# Designing a minibinder against a PTS EIIB domain

The target is a PTS EIIB type-2 domain-containing protein from Gammaproteobacteria.

Target sequence: MMKGLIVCRTGMGSSLMLKIKAQKIIDKHGWDIELEHDVLSGLATWQGIDFVLTMRDLTDEIEAAGFKAIGITDLMNSEEMETALISVIQGN

Starting binder sequence: SKKAEVREAKRRAKRLFDEAEAKNPAMGIKIRDARDFFNRYADSLLSEGYPEDDDYLDDLYEFSKQFLKAIQ

Predicted starting complex, target first:
């Protein structure tokens, strides 16, 4: 089982939509991935995170903090998110 | 029509954001960010259209539900 964390700057904007869309793709494929969401400033408090999913503009900050970052550019592009999740499962 | 449904979702969500902001003044910045995000996403649907196989109306409804959970 993999654990993903989804973040945005407030924890109530894009991270909510990212989680909704990612969960639908996970359910469609039957993947064993657990998702949580949080504010970006809470990132350092998490343990056991295999990847962080976010909007692309935050990926550099997340990688600088030592986490694996997956950046989404277009939330209306479900193929982009599906491709990104497949890449995570395949070990990147 | 789907456009009419998106406009209705925006009206419903506006009531939710207004009530949340009135009841949770300390969370005003976060609620405003949620409101701004919702409106940008909905406005994209109204102006740019929808991919055939996505349920963007369900996405808006589900966002509103997750927002309500987050502020409670």
């Amino acid at each position: 089982m993999m654990k993903g964390l989804i973040v945005c700057r407030t924890g109530m904007g894009s991270s909510l939509m990212l989680k909704i869309k990612a969960q639908k793709i996970i359910d469609k494929h039957g993947w064993d991935i657990e998702l949580e969401h949080d504010v970006l400033s809470g990132l350092a408090t998490w343990q056991g995170i295999d990847f962080v999913l976010t909007m692309r503009d935050l990926t550099d900050e997340i990688e600088a903090a030592g986490f694996k970052a997956i950046g989404i550019t277009d939330l209306m592009n479900s193929e982009e998110m599906e491709t990104a999740l497949i890449s995570v499962i395949q070990g990147n | 029509s789907k456009k009419a449904e998106v406009r209705e979702a925006k009206r419903r969500a506006k009531r939710l954001f207004d009530e949340a902001e009135a009841k949770n003044p300390a969370m005003g910045i976060k609620i405003r960010d949620a409101r701004d995000f919702f409106n940008r996403y909905a406005d994209s649907l109204l102006s740019e259209g929808y991919p055939e196989d996505d349920d963007y109306l369900d996405d808006l409804y589900e966002f509103s539900k997750q927002f309500l959970k987050a502020i409670q």

All structures and outcomes here are computed predictions, untested by experiment.

## Y41R

Binder Tyr41, in helix 2, packs against target Met17 and Met76 and hydrogen-bonds to Lys21. Would swapping the running best, initially the starting binder, for Y41R improve our hit?

Prediction: No, a large setback. No reliable binding pose emerges. Arginine probably fits the methionines poorly and brings positive charge near Lys21. The running best stays, as it does whenever a mutant fails to improve on it.

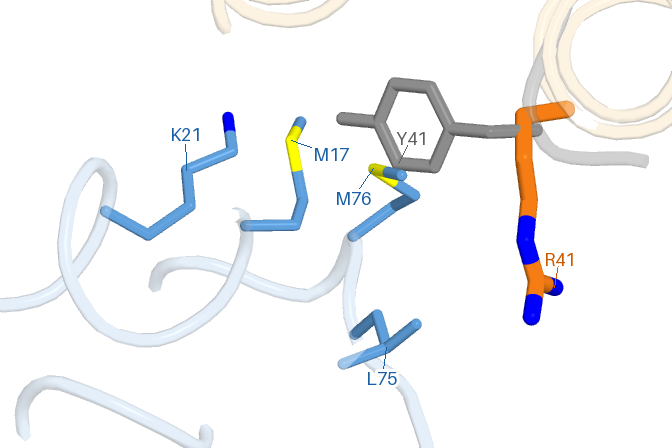
Y41R near target Met17, Lys21, Leu75 and Met76, with the old side chain gray, the new one orange and target residues blue. Only one of the repeated predictions is pictured each time, with dashes for its possible hydrogen bonds; the text goes by what most predictions agree on, which may be fewer bonds.

## D33P+E48Q

In binder helix 2, Asp33 hydrogen-bonds to target Thr10, while Glu48 makes no lasting contact. What is the expected binding outcome of D33P+E48Q?

Prediction: Probably unchanged binding. Pro33 lets go of Thr10, Gln48 grazes target Met76, and several contacts with target Met12 disappear. The Thr10 hydrogen bond seems dispensable.

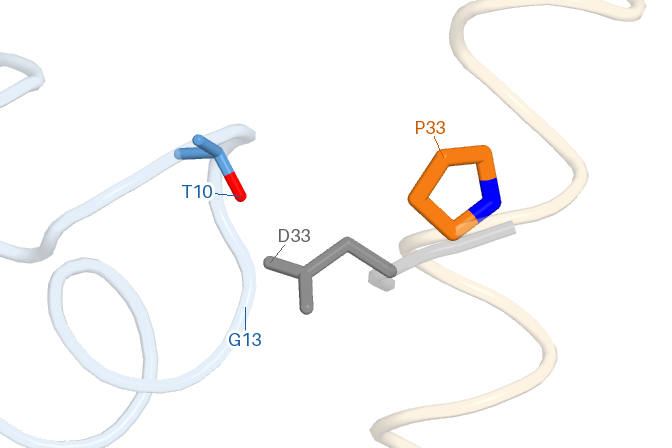
D33P with target Thr10 and Gly13.

## S44R+Q66L

Binder Ser44, in helix 2, touches target Met76, and Gln66, in helix 3, lies against target Leu16 and Ile20. Does S44R+Q66L disrupt association?

Prediction: No, association is promoted, and this mutant becomes the running best. Arg44 keeps the Met76 contact and adds a salt bridge to target Asp74. Leu66 offers Leu16 and Ile20 a greasier partner. Either mutation, or both, could explain the gain.

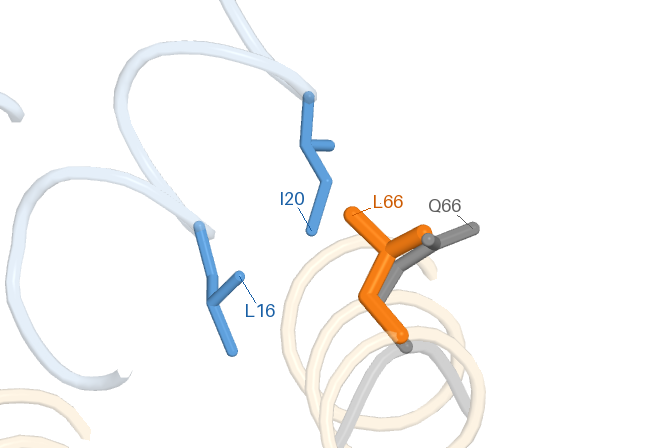
Q66L with target Leu16 and Ile20.

## A34F+Y41K

Binder Ala34, in helix 2, touches target Met12, while Tyr41 contacts target Met17, Lys21 and Met76. Can A34F+Y41K be regarded as beneficial for engagement?

Prediction: No, it is strongly detrimental. The model cannot place the binder with confidence. Phenylalanine may crowd Met12 and lysine may repel Lys21, but this pairing cannot separate the effects.

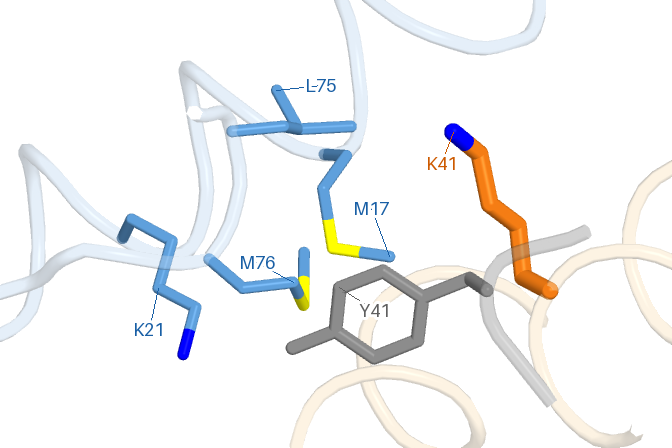
Y41K with target Met17, Lys21, Leu75 and Met76.

## Y56H

In the running best, binder Tyr56 of helix 3 only brushes target Lys21. Would swapping in Y56H improve our hit?

Prediction: Yes, an improvement, and Y56H joins the running best. His56 hydrogen-bonds to Lys21 and packs against target Met76, while binder Asp54 gains a salt bridge to Lys21. The smaller ring, whose nitrogen can accept a hydrogen bond, seems to suit both neighbors.

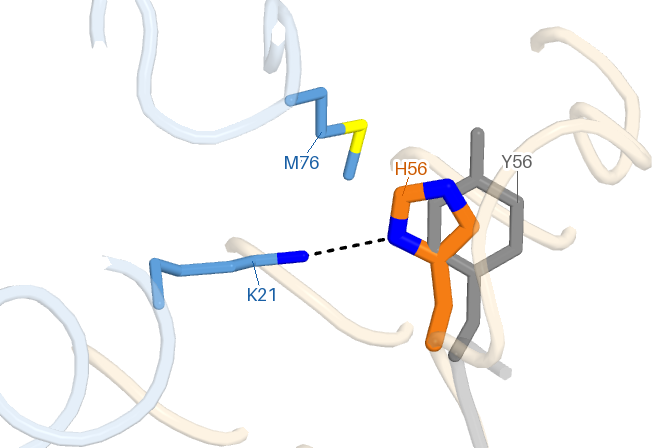
Y56H with target Lys21 and Met76.

## F37R

Binder Phe37, in helix 2, covers target Gly13, Ser14, Met17 and Leu75. What should we expect of F37R?

Prediction: Probably diminished binding. Arg37 keeps Gly13 and Ser14 but loses Met17 and Leu75, and binder Asp33 shifts from target Thr10 to nearby backbone. A charged chain likely cannot replace the ring's hydrophobic packing.

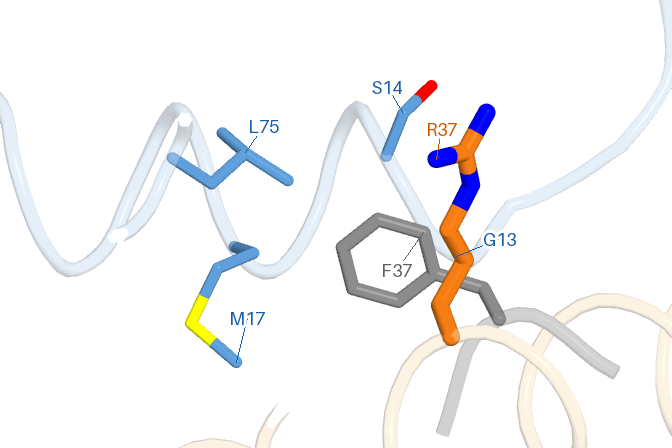
F37R with target Gly13, Ser14, Met17 and Leu75.

## L45A+L66H

Binder Leu45, in helix 2, rests on target Met76, and Leu66 on target Leu16 and Ile20. Does L45A+L66H disrupt association?

Prediction: Yes, severely. Ala45 scarcely reaches Met76, His66 retains only Ile20, and binder His56 loses its hydrogen bond to target Lys21. Thinner hydrophobic packing at either site could be responsible.

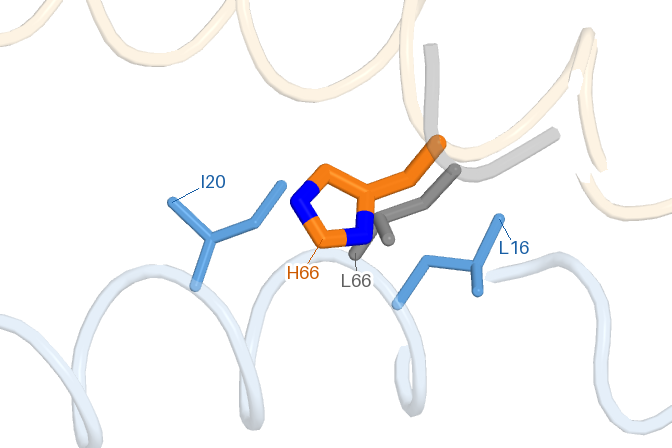
L66H with target Leu16 and Ile20.

## R44N+F67V

Binder Arg44 pairs with target Asp74 and touches Met76, while Phe67, in helix 3, packs against target Met12. Is R44N+F67V beneficial for engagement?

Prediction: No, it is detrimental. Asn44 keeps Met76 but forfeits the salt bridge, and Val67 merely skims target Met12 and Leu16. Both side chains are shorter, and both may contribute to the loss.

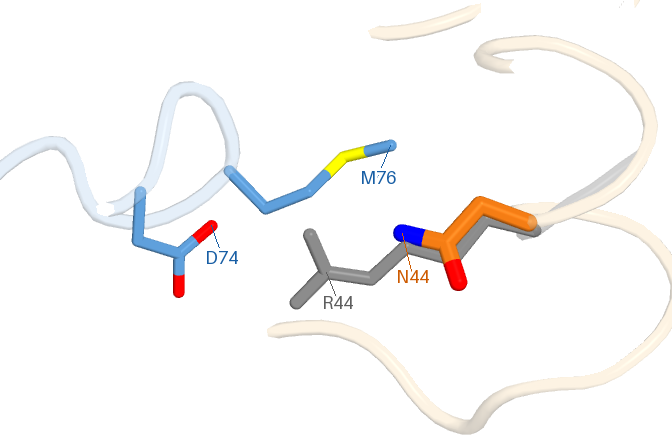
R44N with target Asp74 and Met76.

## Y41K

Binder Tyr41 spans target Met17 and Met76 and hydrogen-bonds to Lys21. Would swapping in Y41K alone improve our hit?

Prediction: No, a large setback. Of those partners, Lys41 keeps only Met76, and contacts around target Met12 rearrange. Lysine is damaging even without A34F, probably because it removes the ring and sets like charges together.

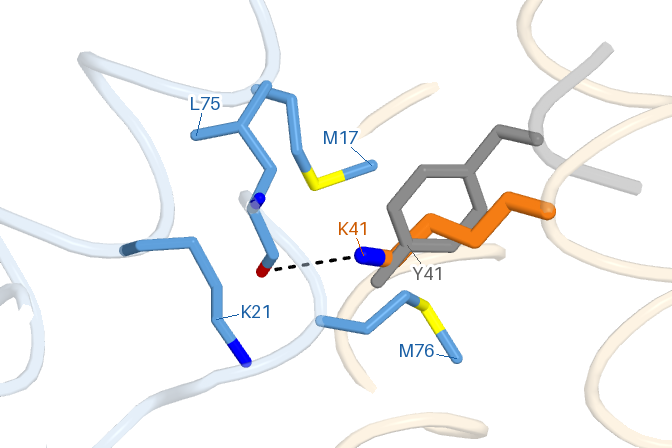
Y41K with target Met17, Lys21, Leu75 and Met76.

## K30I

Binder Lys30, in helix 2, lies against target Met12. What is the expected binding outcome of K30I?

Prediction: Probably diminished binding. Ile30 makes no consistent contact, and binder Met27 also leaves Met12. Lysine's long carbon chain may reach where branched isoleucine cannot, though similar contacts vanish harmlessly in D33P+E48Q, so the explanation is incomplete.

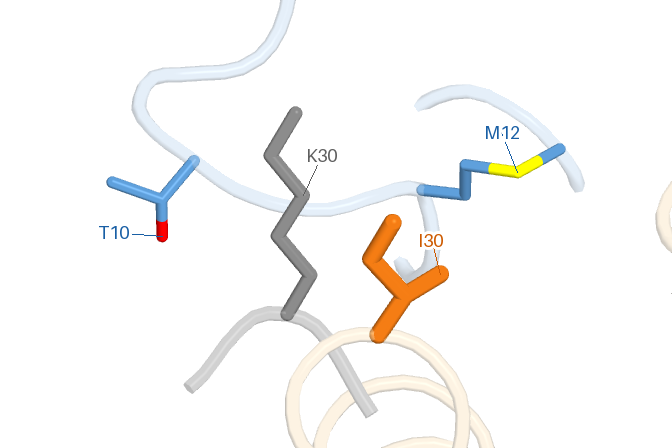
K30I with target Thr10 and Met12.

## E62D

Binder Glu62, in helix 3, touches target Ile20. Does E62D disrupt association?

Prediction: No, association is essentially unaffected. Asp62 keeps Ile20 and forms a salt bridge to target Lys24, while binder Asp58 loses its own. The exchange apparently cancels out.

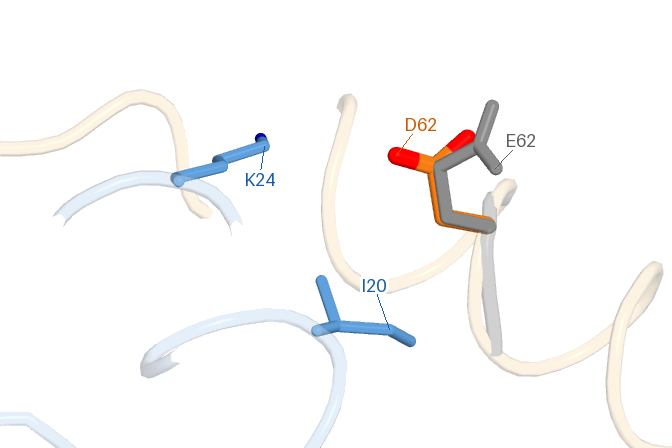
E62D with target Ile20 and Lys24.

## A34M+Y41D

Binder Ala34 sits against target Met12, and Tyr41 against target Met17, Lys21 and Met76. Can A34M+Y41D be regarded as beneficial?

Prediction: No, it is strongly detrimental, leaving no dependable pose. Aspartate complements Lys21 in charge but is probably too short and polar to cover the methionines. The bulkier binder Met34 may share the blame.

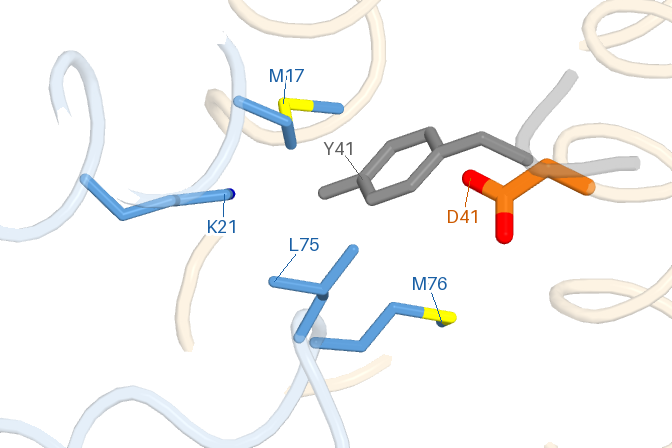
Y41D with target Met17, Lys21, Leu75 and Met76.

## R44S+H56F

Binder Arg44 pairs with target Asp74, His56 hydrogen-bonds to target Lys21, and both touch Met76. Would swapping in R44S+H56F improve our hit?

Prediction: No, a large setback. Both new residues still touch Met76, but those polar links are gone, as is binder Asp54's salt bridge to Lys21. Packing alone seems insufficient here.

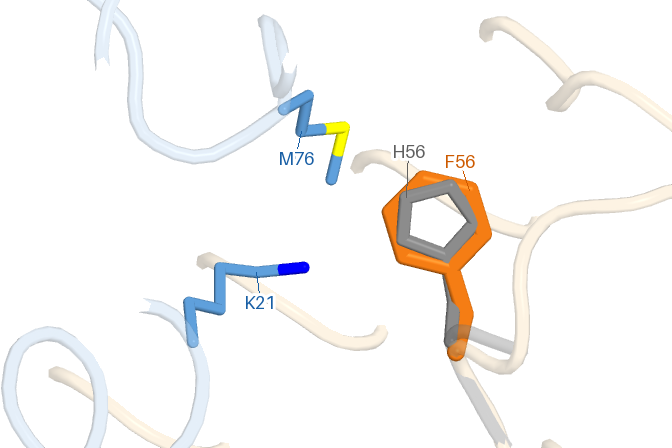
H56F with target Lys21 and Met76.

## Y41W+D59Q

Binder Tyr41 hydrogen-bonds to target Lys21 amid the methionines. Binder Asp59, in helix 3, forms salt bridges with target Lys21 and Lys24 and touches Met17 and Ile20. What should we expect of Y41W+D59Q?

Prediction: Probably diminished binding. Trp41 keeps the packing and adds target Leu75, but loses the hydrogen bond. Gln59 hydrogen-bonds to Lys21 yet cannot form salt bridges. The extra packing apparently fails to repay these combined losses.

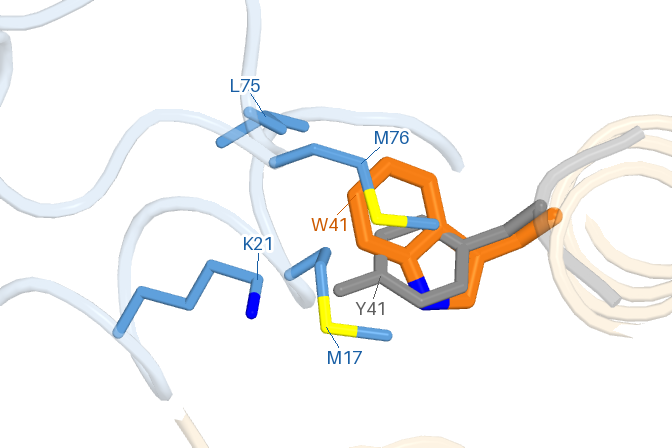
Y41W with target Met17, Lys21, Leu75 and Met76.

## F63K

Binder Phe63, in helix 3, packs against target Gly13, Leu16 and Met17. Does F63K disrupt association?

Prediction: Yes, severely. No convincing docked arrangement remains. Burying a charge against this nonpolar patch is likely costly.

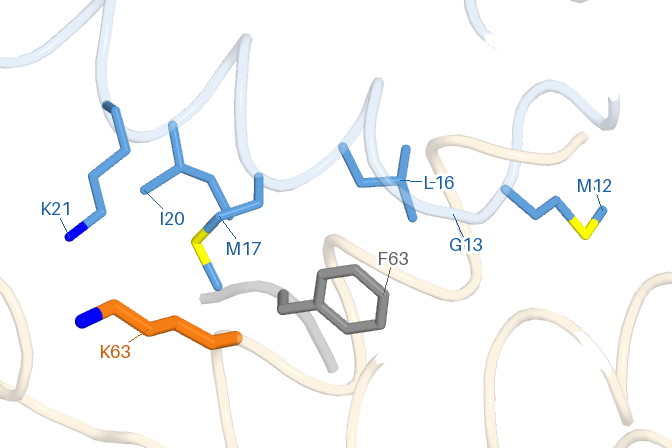
F63K laid onto the earlier design's pose, with target Met12, Gly13, Leu16, Met17, Ile20 and Lys21.

## E62Q

Binder Glu62 leans on target Ile20. Is E62Q beneficial for engagement?

Prediction: No, it is inconsequential. Gln62 keeps the same contact. Together with E62D, this suggests that neither the charge nor the exact length matters much here.

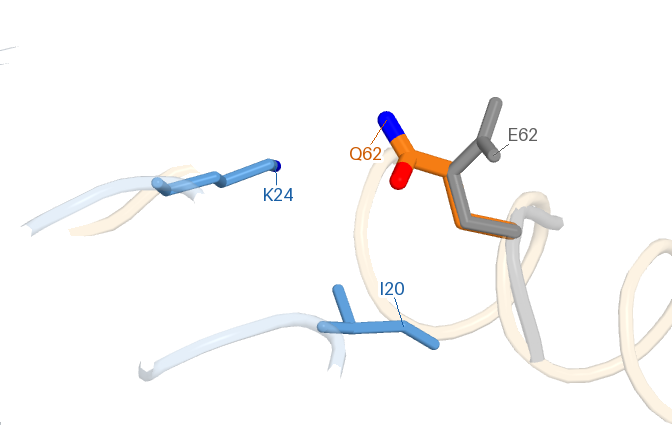
E62Q with target Ile20 and Lys24.

## F63L

The ring of binder Phe63 covers target Gly13, Leu16 and Met17. Would swapping in F63L improve our hit?

Prediction: No, a setback, though milder than with lysine. Leu63 holds Leu16 and Met17 but misses Gly13. Glycine has no side chain, so a large ring probably fills the space above it better.

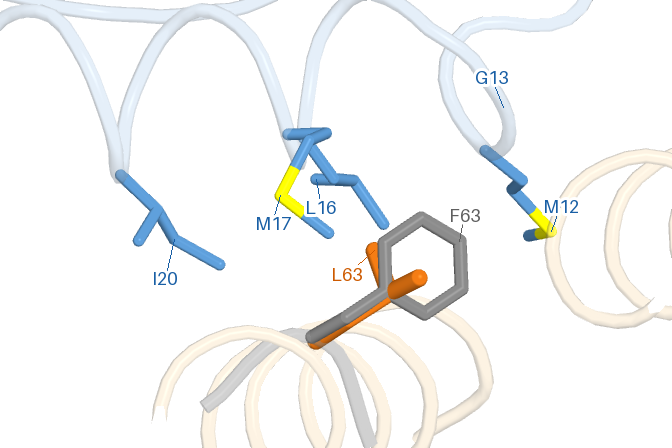
F63L with target Met12, Gly13, Leu16, Met17 and Ile20.

## R44Y

Binder Arg44 reaches target Asp74 while packing against Met76. What is the expected binding outcome of R44Y?

Prediction: Probably diminished binding. Tyr44 retains Met76 but loses the salt bridge. This single mutation suggests that arginine's charge matters, beyond its bulk.

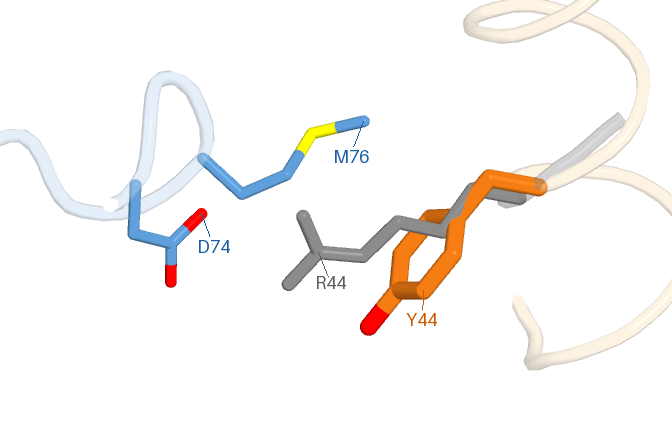
R44Y with target Asp74 and Met76.

## The overall best design

The best design carries S44R+Y56H+Q66L. It is predicted to bind far better than the starting binder, with a confidently modelled interface.

Final binder sequence: SKKAEVREAKRRAKRLFDEAEAKNPAMGIKIRDARDFFNRYADRLLSEGYPEDDDHLDDLYEFSKLFLKAIQ

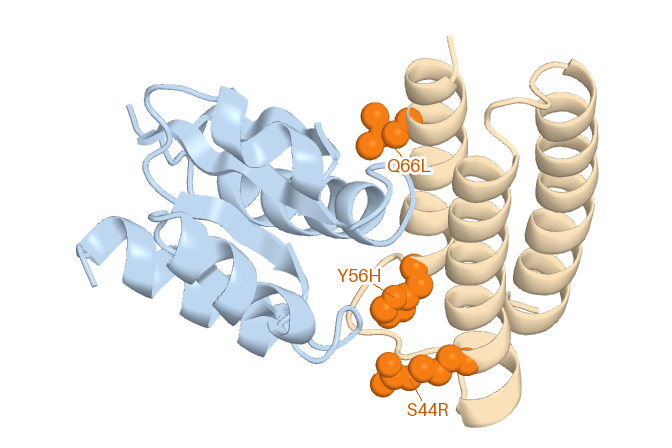
The final complex, with the target pale blue, the binder pale orange and side chains that differ from the start as orange spheres.

## What this target wants from a binder

The predictions favor an aromatic core: binder Phe37 and Phe63 over target Gly13 and Met17, and Tyr41 spanning target Met17 and Met76 while hydrogen-bonding to Lys21. They also favor keeping binder Leu45 on Met76, Leu66 on target Leu16 and Ile20, and Phe67 on target Met12, although these are tested only in paired mutations.

Around that core, they favor complementary polar groups: binder Arg44 for target Asp74, His56 for target Lys21 and, less certainly, Asp59 for target Lys21 and Lys24. Binder position 30 prefers lysine to isoleucine, while position 62 accepts glutamate, aspartate or glutamine.

The predictions argue against charged residues at binder positions 37, 41 and 63, against shrinking the hydrophobic side chains, and against giving up the polar links to target Asp74 and Lys21 for packing alone.